Researcher: The target is a periplasmic divalent cation tolerance protein from Gammaproteobacteria: MKPLMVLCSAPTSELAQEIASGLIKERLAACVQILPQMQSFYHWQGKVESASEYLLLIKTNTSQYSTVESYIQITHEYQVPEIIAIDISHGLPQYLTWLNGEVSV

The starting design is a 91-residue minibinder: GAAARRAAGGGRTKRERVLAKSPAQIADILVELVRRAAESGTQADFNSAVKIMAFVFRFYEPSEIIRASLERIRDPEVRRVLEAVVRRVLQ

Computed backbone of the complex, before any changes:
């Protein structure tokens, strides 16, 4: 099982915390960190818009990715939430062993 | 981020957010998980479908979701996997 970091943005701290808590409770992630409020900039309907958001750093693995994605889709308030994954190419072996153990079936 | 749309009104509960989605929207998500499980044949993909369906059944009537999901499946193999997932969840 390859370790993954999944990035997800939420519009409020409340939603970010609910997603993080649920992912941990369901053993879909070993750790979820919520960063301090950030500003996001993007084009929307022909204009540049900005919004205050919270970034979730979700540590999981390839076997759980589809479940993480679907859980967030169902619980997020956006129709198309930001959900992307980055391969964890390297990590402390004991940490990666712990990560995989936490997200086992 | 790539937010398509923001719901008005903060302070919604998890239940309110989940139920703001239609049974059709939920079924689309579930069928994709089931289709992946049918295509790969792996236990991991099957377990993903089981976990999400079990989660959804906390909020929606199972018969409503199962019906919506079946309407979206044409492949007999995918239908068999959906039925297996349903059996696992309802036991």
């Amino acid at each position: 099982m390859k370790p993954l970091m999944v990035l997800c943005s939420a519009p409020t701290s409340e939603l970010a915390q609910e997603i993080a808590s649920g992912l941990i409770k369901e053993r879909l992630a070993a750790c979820v960190q919520i960063l301090p409020q950030m500003q996001s900039f993007y084009h929307w309907q022909g204009k540049v818009e900005s919004a205050s958001e919270y970034l979730l750093l979700i540590k999981t693995n390839t076997s759980q990715y589809s479940t993480v994605e679907s859980y967030i889709q169902i619980t997020h308030e956006y129709q198309v939430p930001e959900i992307i994954a980055i391969d964890i190419s390297h990590g402390l072996p004991q940490y990666l062993t712990w990560l995989n153990g936490e997200v086992s079936v | 981020g790539a937010a398509a749309r923001r719901a008005a009104g903060g302070g919604r509960t998890k239940r309110e957010r989940v139920l703001a989605k239609s049974p059709a929207q939920i079924a689309d998500i579930l069928v994709e998980l089931v289709r992946r499980a049918a295509e790969s044949g792996t236990q991991a993909d099957f377990n993903s479908a089981v976990k999400i369906m079990a989660f959804v059944f906390r909020f929606y009537e199972p018969s409503e979701i199962i019906r919506a999901s079946l309407e979206r499946i044409r492949d007999p193999e995918v239908r068999r996997v959906l039925e297996a997932v349903v059996r696992r969840v309802l036991q």

How does it sit?

Modeller: Binder helices 2 and 3 lie against the target helix running from S63 to T75, with binder V18, K21, I26, I29 and F55 gathered around target I74. Helix 1 reaches target L15 and E18, and the N-terminal loop touches target Y78 and V80. All structures and binding changes here are computed predictions, not observations.

Researcher: Does F55W, in helix 3, make this a better binder?

Modeller: No, a worse one is predicted. Phenylalanine packs on target Y71, I74 and T75, while tryptophan loses T75. The larger ring may fit less well, despite new contacts from binder R5 and R36.

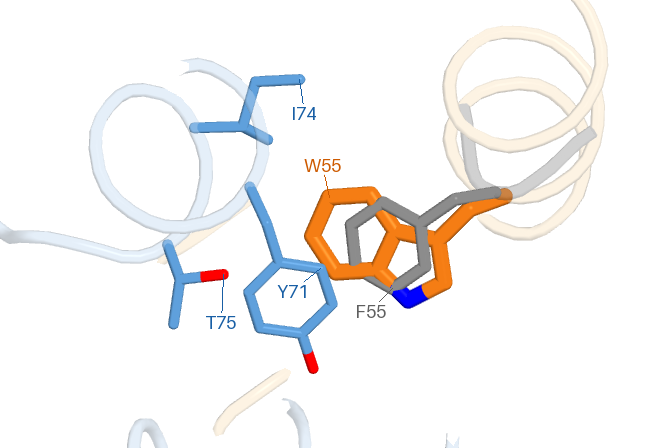
F55W beside target Y71, I74 and T75, with the old side chain gray, the new one orange and target residues blue. Throughout, dashed lines are the polar contacts of just the one model drawn; the text goes by what most predictions agree on, which may be fewer bonds.

Researcher: Can the L33F mutant, in helix 2, out-bind the start?

Modeller: No, it is predicted to fall far short. The ring extends leucine's contact with target S66 to T67 and S70, but binder S48 and I52 lose T67, and I52 also loses Y71. The bulk probably displaces its neighbours.

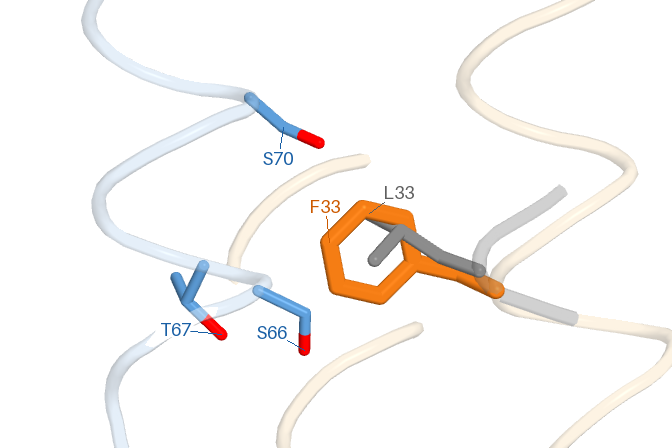
L33F with target S66, T67 and S70.

Researcher: Does L33A, with A44S in helix 3, weaken binding?

Modeller: Yes, the prediction is weaker. Alanine gives up packing on target S66 and only grazes S70, while the new serine just brushes target S63. Lost packing is plausible, but the two edits aren't separated.

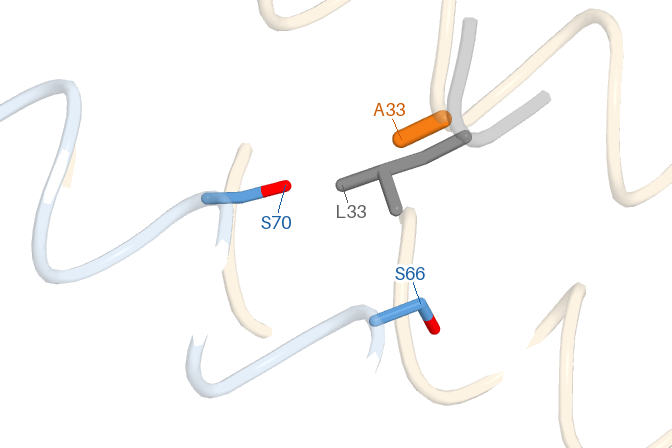
L33A with target S66 and S70.

Researcher: Stronger or weaker for K21L, in the loop after helix 1?

Modeller: Much weaker, as modelled. Lysine packs on target I74 and hydrogen-bonds to the backbone of I74 and H76, apparently capping the helix end. Leucine cannot make those bonds and rests on target Q79 instead. Binder V18 loses I74 too.

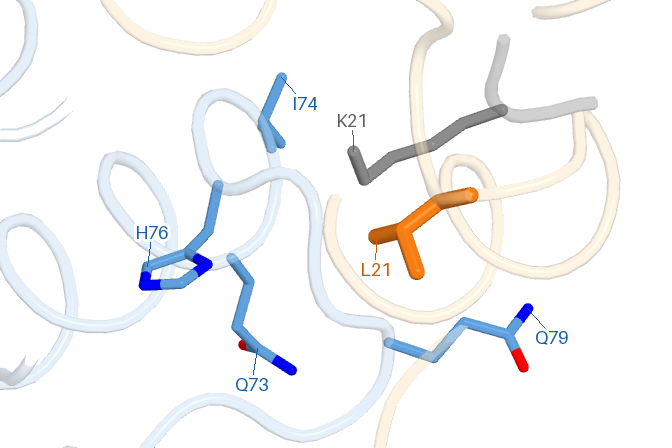
K21L with target Q73, I74, H76 and Q79.

Researcher: How would you classify R6L, in the N-terminal loop, with I26E in helix 2?

Modeller: Predicted binding is greatly decreased. The original residues pack on target Y78 and I74 respectively, and the mutant has no reliable placement. A charge against hydrophobic I74 could be costly, though neither edit is isolated.

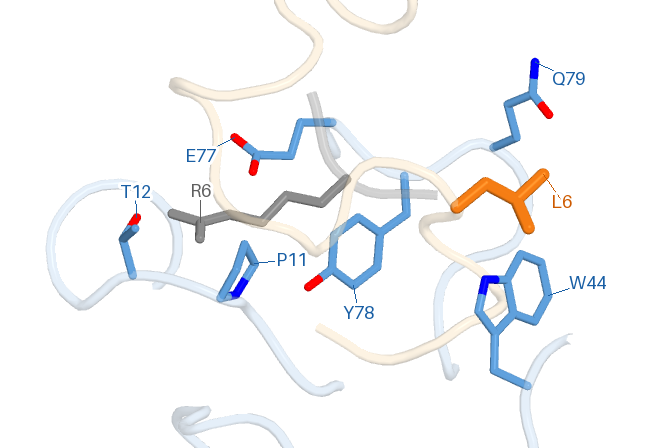
R6L, laid onto the earlier design's pose, near target W44, E77, Y78 and Q79.

Researcher: Does binding get worse or better with R6P?

Modeller: Most likely neither, by the prediction. Proline drops the packing on target Y78, while binder A3 picks up target V80 and binder K14 picks up target T75, perhaps compensating. The start remains the current lead.

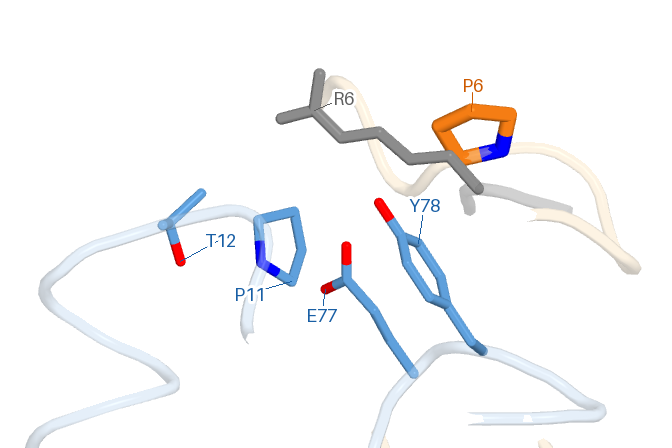
R6P near target P11, T12, E77 and Y78.

Researcher: Do A7R, in that same loop, and I29N, in helix 2, make a better binder?

Modeller: No, a far worse one in the model. Arginine loses alanine's glancing contact with target E77. Isoleucine packs on target S70, Q73 and I74; asparagine hydrogen-bonds to the first two but stops packing on Q73. Those bonds may not repay burying a polar group, though A7R could contribute.

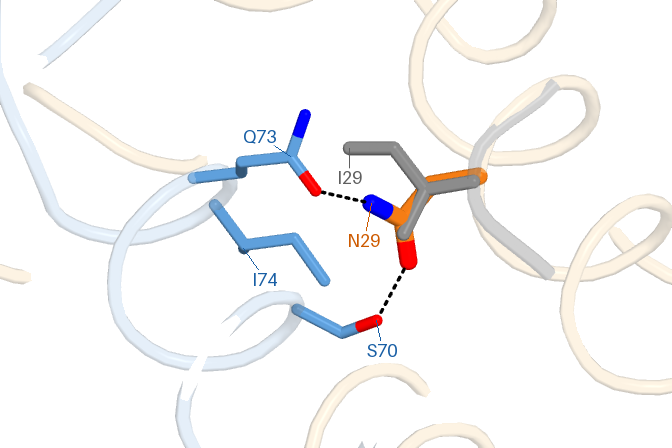
I29N with target S70, Q73 and I74.

Researcher: Can K14L, in helix 1, out-bind the current lead?

Modeller: Yes, it is predicted to. A backbone hydrogen bond to target E18 gives way to leucine packing on E18 and T75, and binder R36 gains a salt bridge to target E69. Nonpolar contact seems to suit this spot. This mutant becomes the current lead.

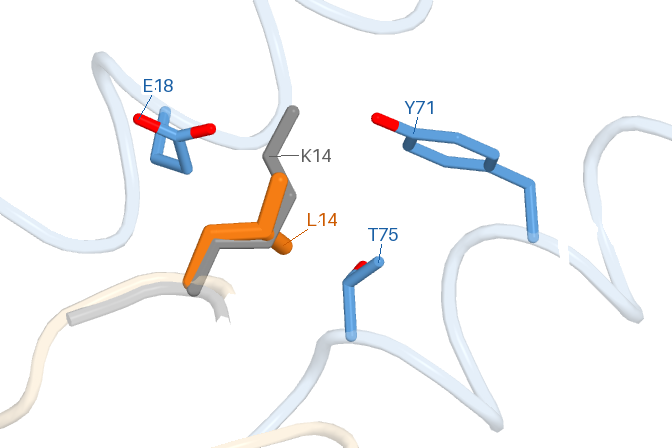
K14L with target E18, Y71 and T75.

Researcher: Is binding weaker with L14H plus S48L in helix 3?

Modeller: Yes, far weaker as computed, with no dependable pose. The pair replaces the leucine on target E18 and T75 and removes the hydroxyl bonding to target T67. Either could be responsible.

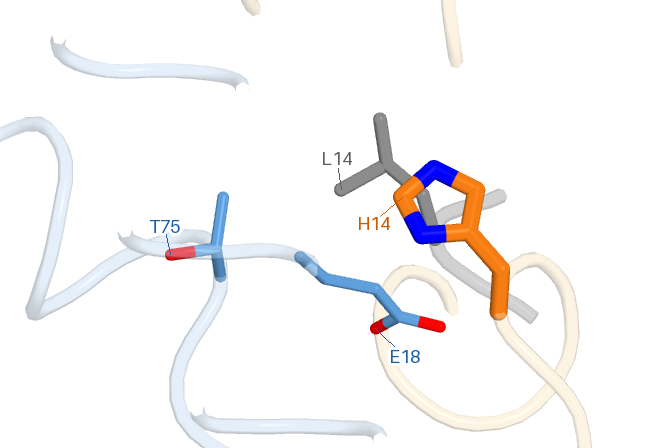
L14H with target E18 and T75.

Researcher: Stronger or weaker for L33F on the current lead?

Modeller: Much weaker, the model says. Leucine packs on target S66 and S70, and phenylalanine keeps only S66. Binder I29 loses S70, and binder R36 its bond to S66. Again the ring seems to unsettle its neighbours.

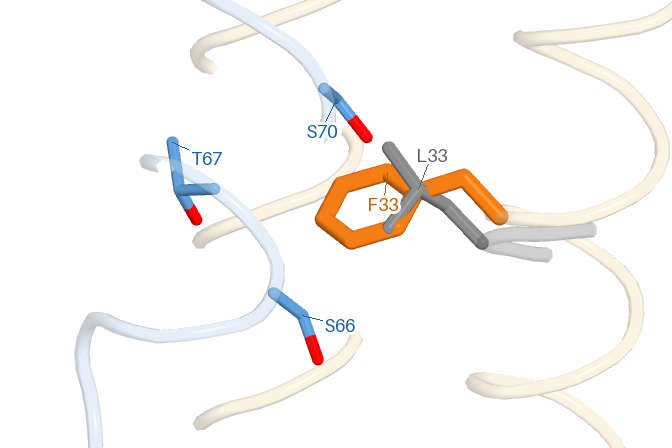
L33F with target S66, T67 and S70.

Researcher: What is the effect of Q25V, in helix 2, with S48Q?

Modeller: Decreased binding is expected. Valine loses a hydrogen bond to target Q79. Glutamine at 48 keeps target T67 and adds bonds to Q64 and the S63 backbone, but binder K51 loses Q64, binder R36 loses E69, and binder K21 shifts its backbone bonds. The gains seem outweighed, with neither edit singled out.

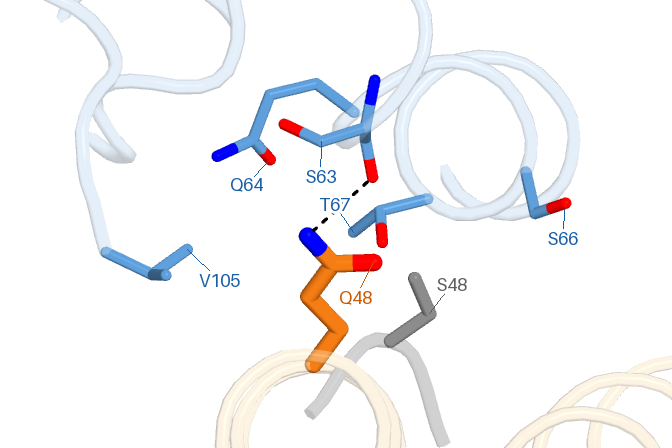
S48Q with target S63, Q64, S66, T67 and V105.

Researcher: Worse or better with R6P, now alongside L14?

Modeller: Better, most likely, in the prediction. Neither residue holds a steady target contact here, and binder F55 loses target I74, so the contacts don't explain it. Proline might stiffen the loop. This becomes the current lead.

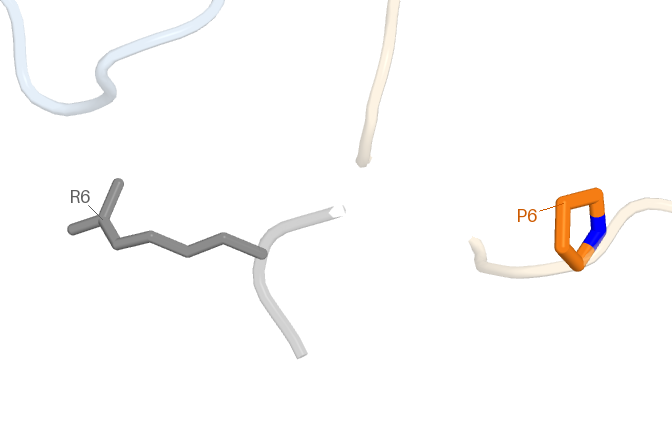
R6P, with the old binder laid onto the new pose and no target residue close enough to draw.

Researcher: Does L14H with F55G improve the binder?

Modeller: No, it is predicted to be far worse. Histidine keeps the packing on target E18, bonds to it and reaches T75. Glycine abandons target Y71 and T75, while binder K51 loses target Q64 and T67, and binder R58 loses target E26. Removing the ring may loosen helix 3, but histidine's share is unknown.

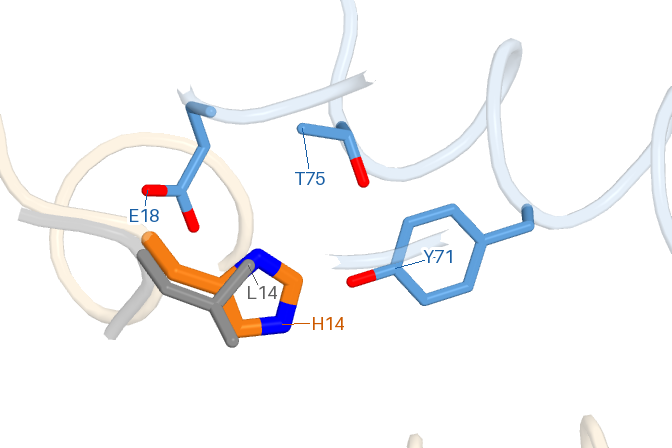
L14H with target E18, Y71 and T75.

Researcher: Can V18D, in helix 1, beat the current lead?

Modeller: No, it falls far short in the model. Valine packs on target I74, whereas aspartate makes no lasting contact. Binder K21 also loses its bond to the I74 backbone, and binder R17 leaves target L15. A carboxylate probably disrupts this hydrophobic cluster.

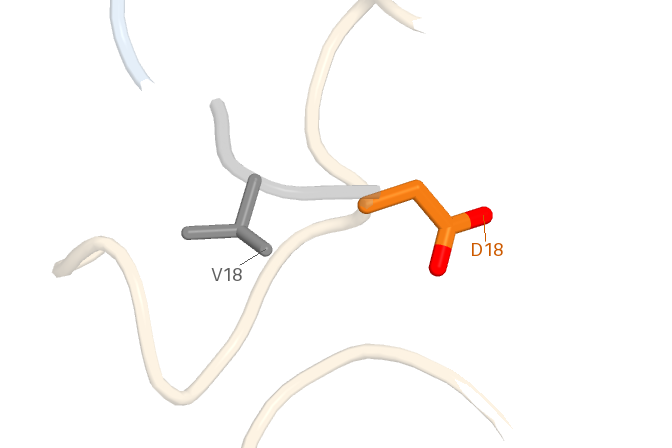
V18D, with the old binder laid onto the new pose and no target residue near enough to show.

Researcher: Does L14D make it a weaker binder?

Modeller: Yes, much weaker by prediction. Aspartate trades packing on target E18 for a hydrogen bond to target Y71. It probably suffers from both the lost nonpolar contact and repulsion by E18.

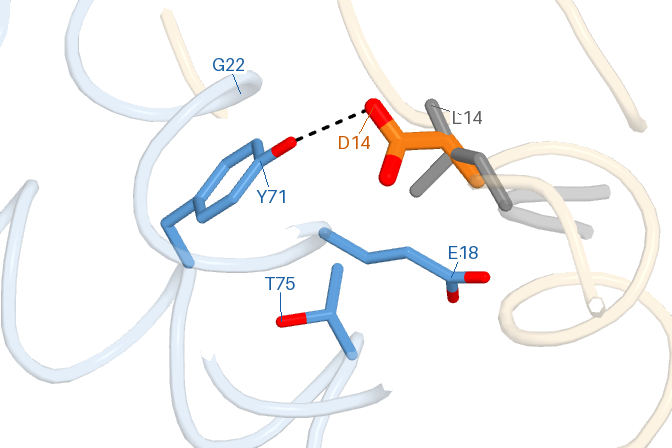
L14D with target E18, G22, Y71 and T75.

Researcher: Stronger or weaker for R58Y, in helix 3?

Modeller: Weaker, as computed. Arginine forms a salt bridge with target E26, and neutral tyrosine finds no stable partner, which suggests the charge pair matters.

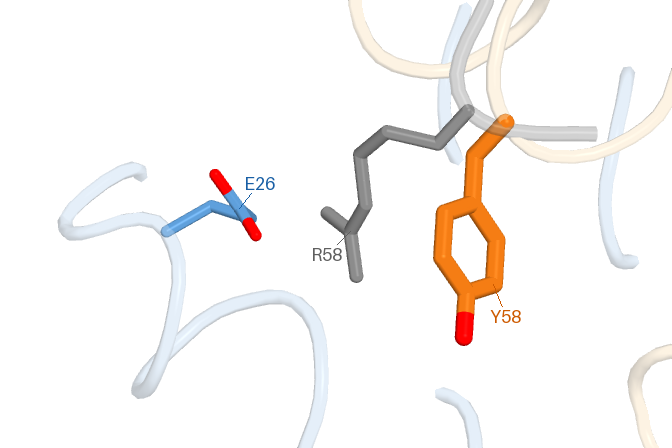
R58Y with target E26.

Researcher: How would you classify K51R, also in helix 3?

Modeller: Predicted binding is about unchanged. Both residues bond to target Q64. Arginine gives up target T67 and the S104 backbone but reaches the E26 backbone, apparently an even trade. The current lead stays.

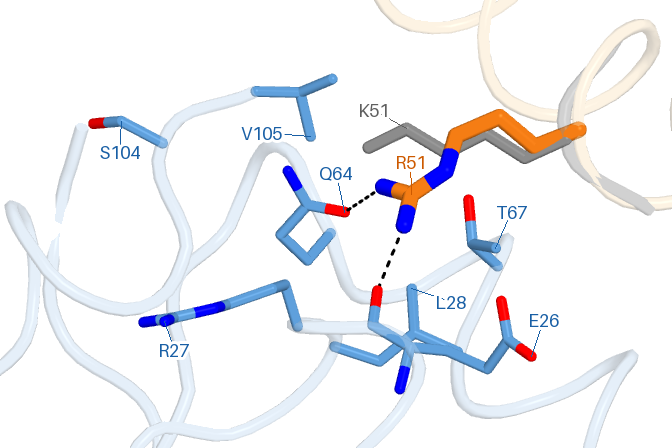
K51R with target E26, Q64, T67 and S104.

Researcher: Worse or better with D45E and K51E, both in helix 3?

Modeller: Better, according to the model, so both are kept. The longer glutamate at 45 turns a faint contact with target S66 into a hydrogen bond. E51 keeps the packing on target T67 but loses the bonds to Q64 and S104. Binder A44, S48 and F55 gain packing on target S63, S66 and I74 respectively. Helix 3 may seat more closely, but neither edit can take sole credit.

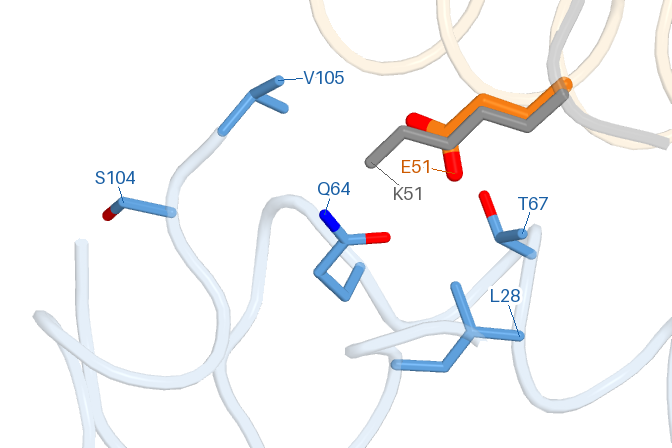
K51E with target L28, Q64, T67, S104 and V105.

Researcher: Which design is best overall?

Modeller: That last mutant, carrying R6P, K14L, D45E and K51E. It is predicted to bind far better than the start, with a confidently modelled interface: GAAARPAAGGGRTLRERVLAKSPAQIADILVELVRRAAESGTQAEFNSAVEIMAFVFRFYEPSEIIRASLERIRDPEVRRVLEAVVRRVLQ

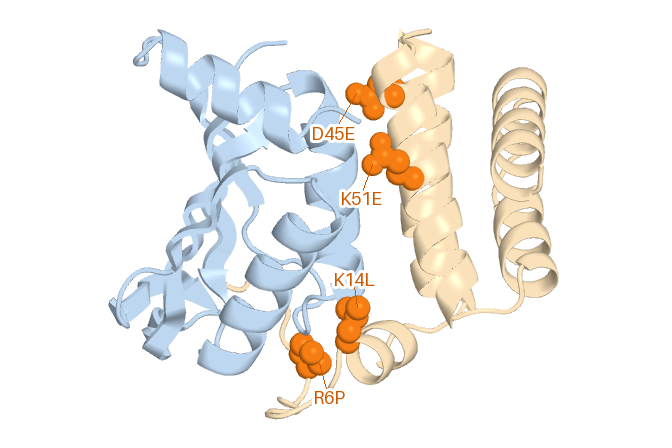
The final complex, with the target pale blue, the binder pale orange and side chains that differ from the start as orange spheres.

Researcher: What does this target want from a binder?

Modeller: The predictions favor a snug hydrophobic surface along its S63 to T75 helix. Binder V18, I26 and I29 surround target I74, L33 covers target S66 and S70, and I52 and F55 meet target Y71. They also favor leucine at 14 against target E18, lysine at 21 bonding to the helix end, and arginine at 58 for target E26. Binder S48 and R36 supply polar contacts to target T67, S66 and E69. Glutamates at 45 and 51 are supported only as a pair, and proline at 6 only once L14 is present.

They disfavor larger rings at 33 or 55, aspartate at 14 or 18, and losing the lysine at 21 or arginine at 58. Shrinking 33 or 55, or making 26 or 29 polar, also looks risky, though those edits come only in pairs. An added hydrogen bond is no assurance of better predicted binding when packing is lost with it.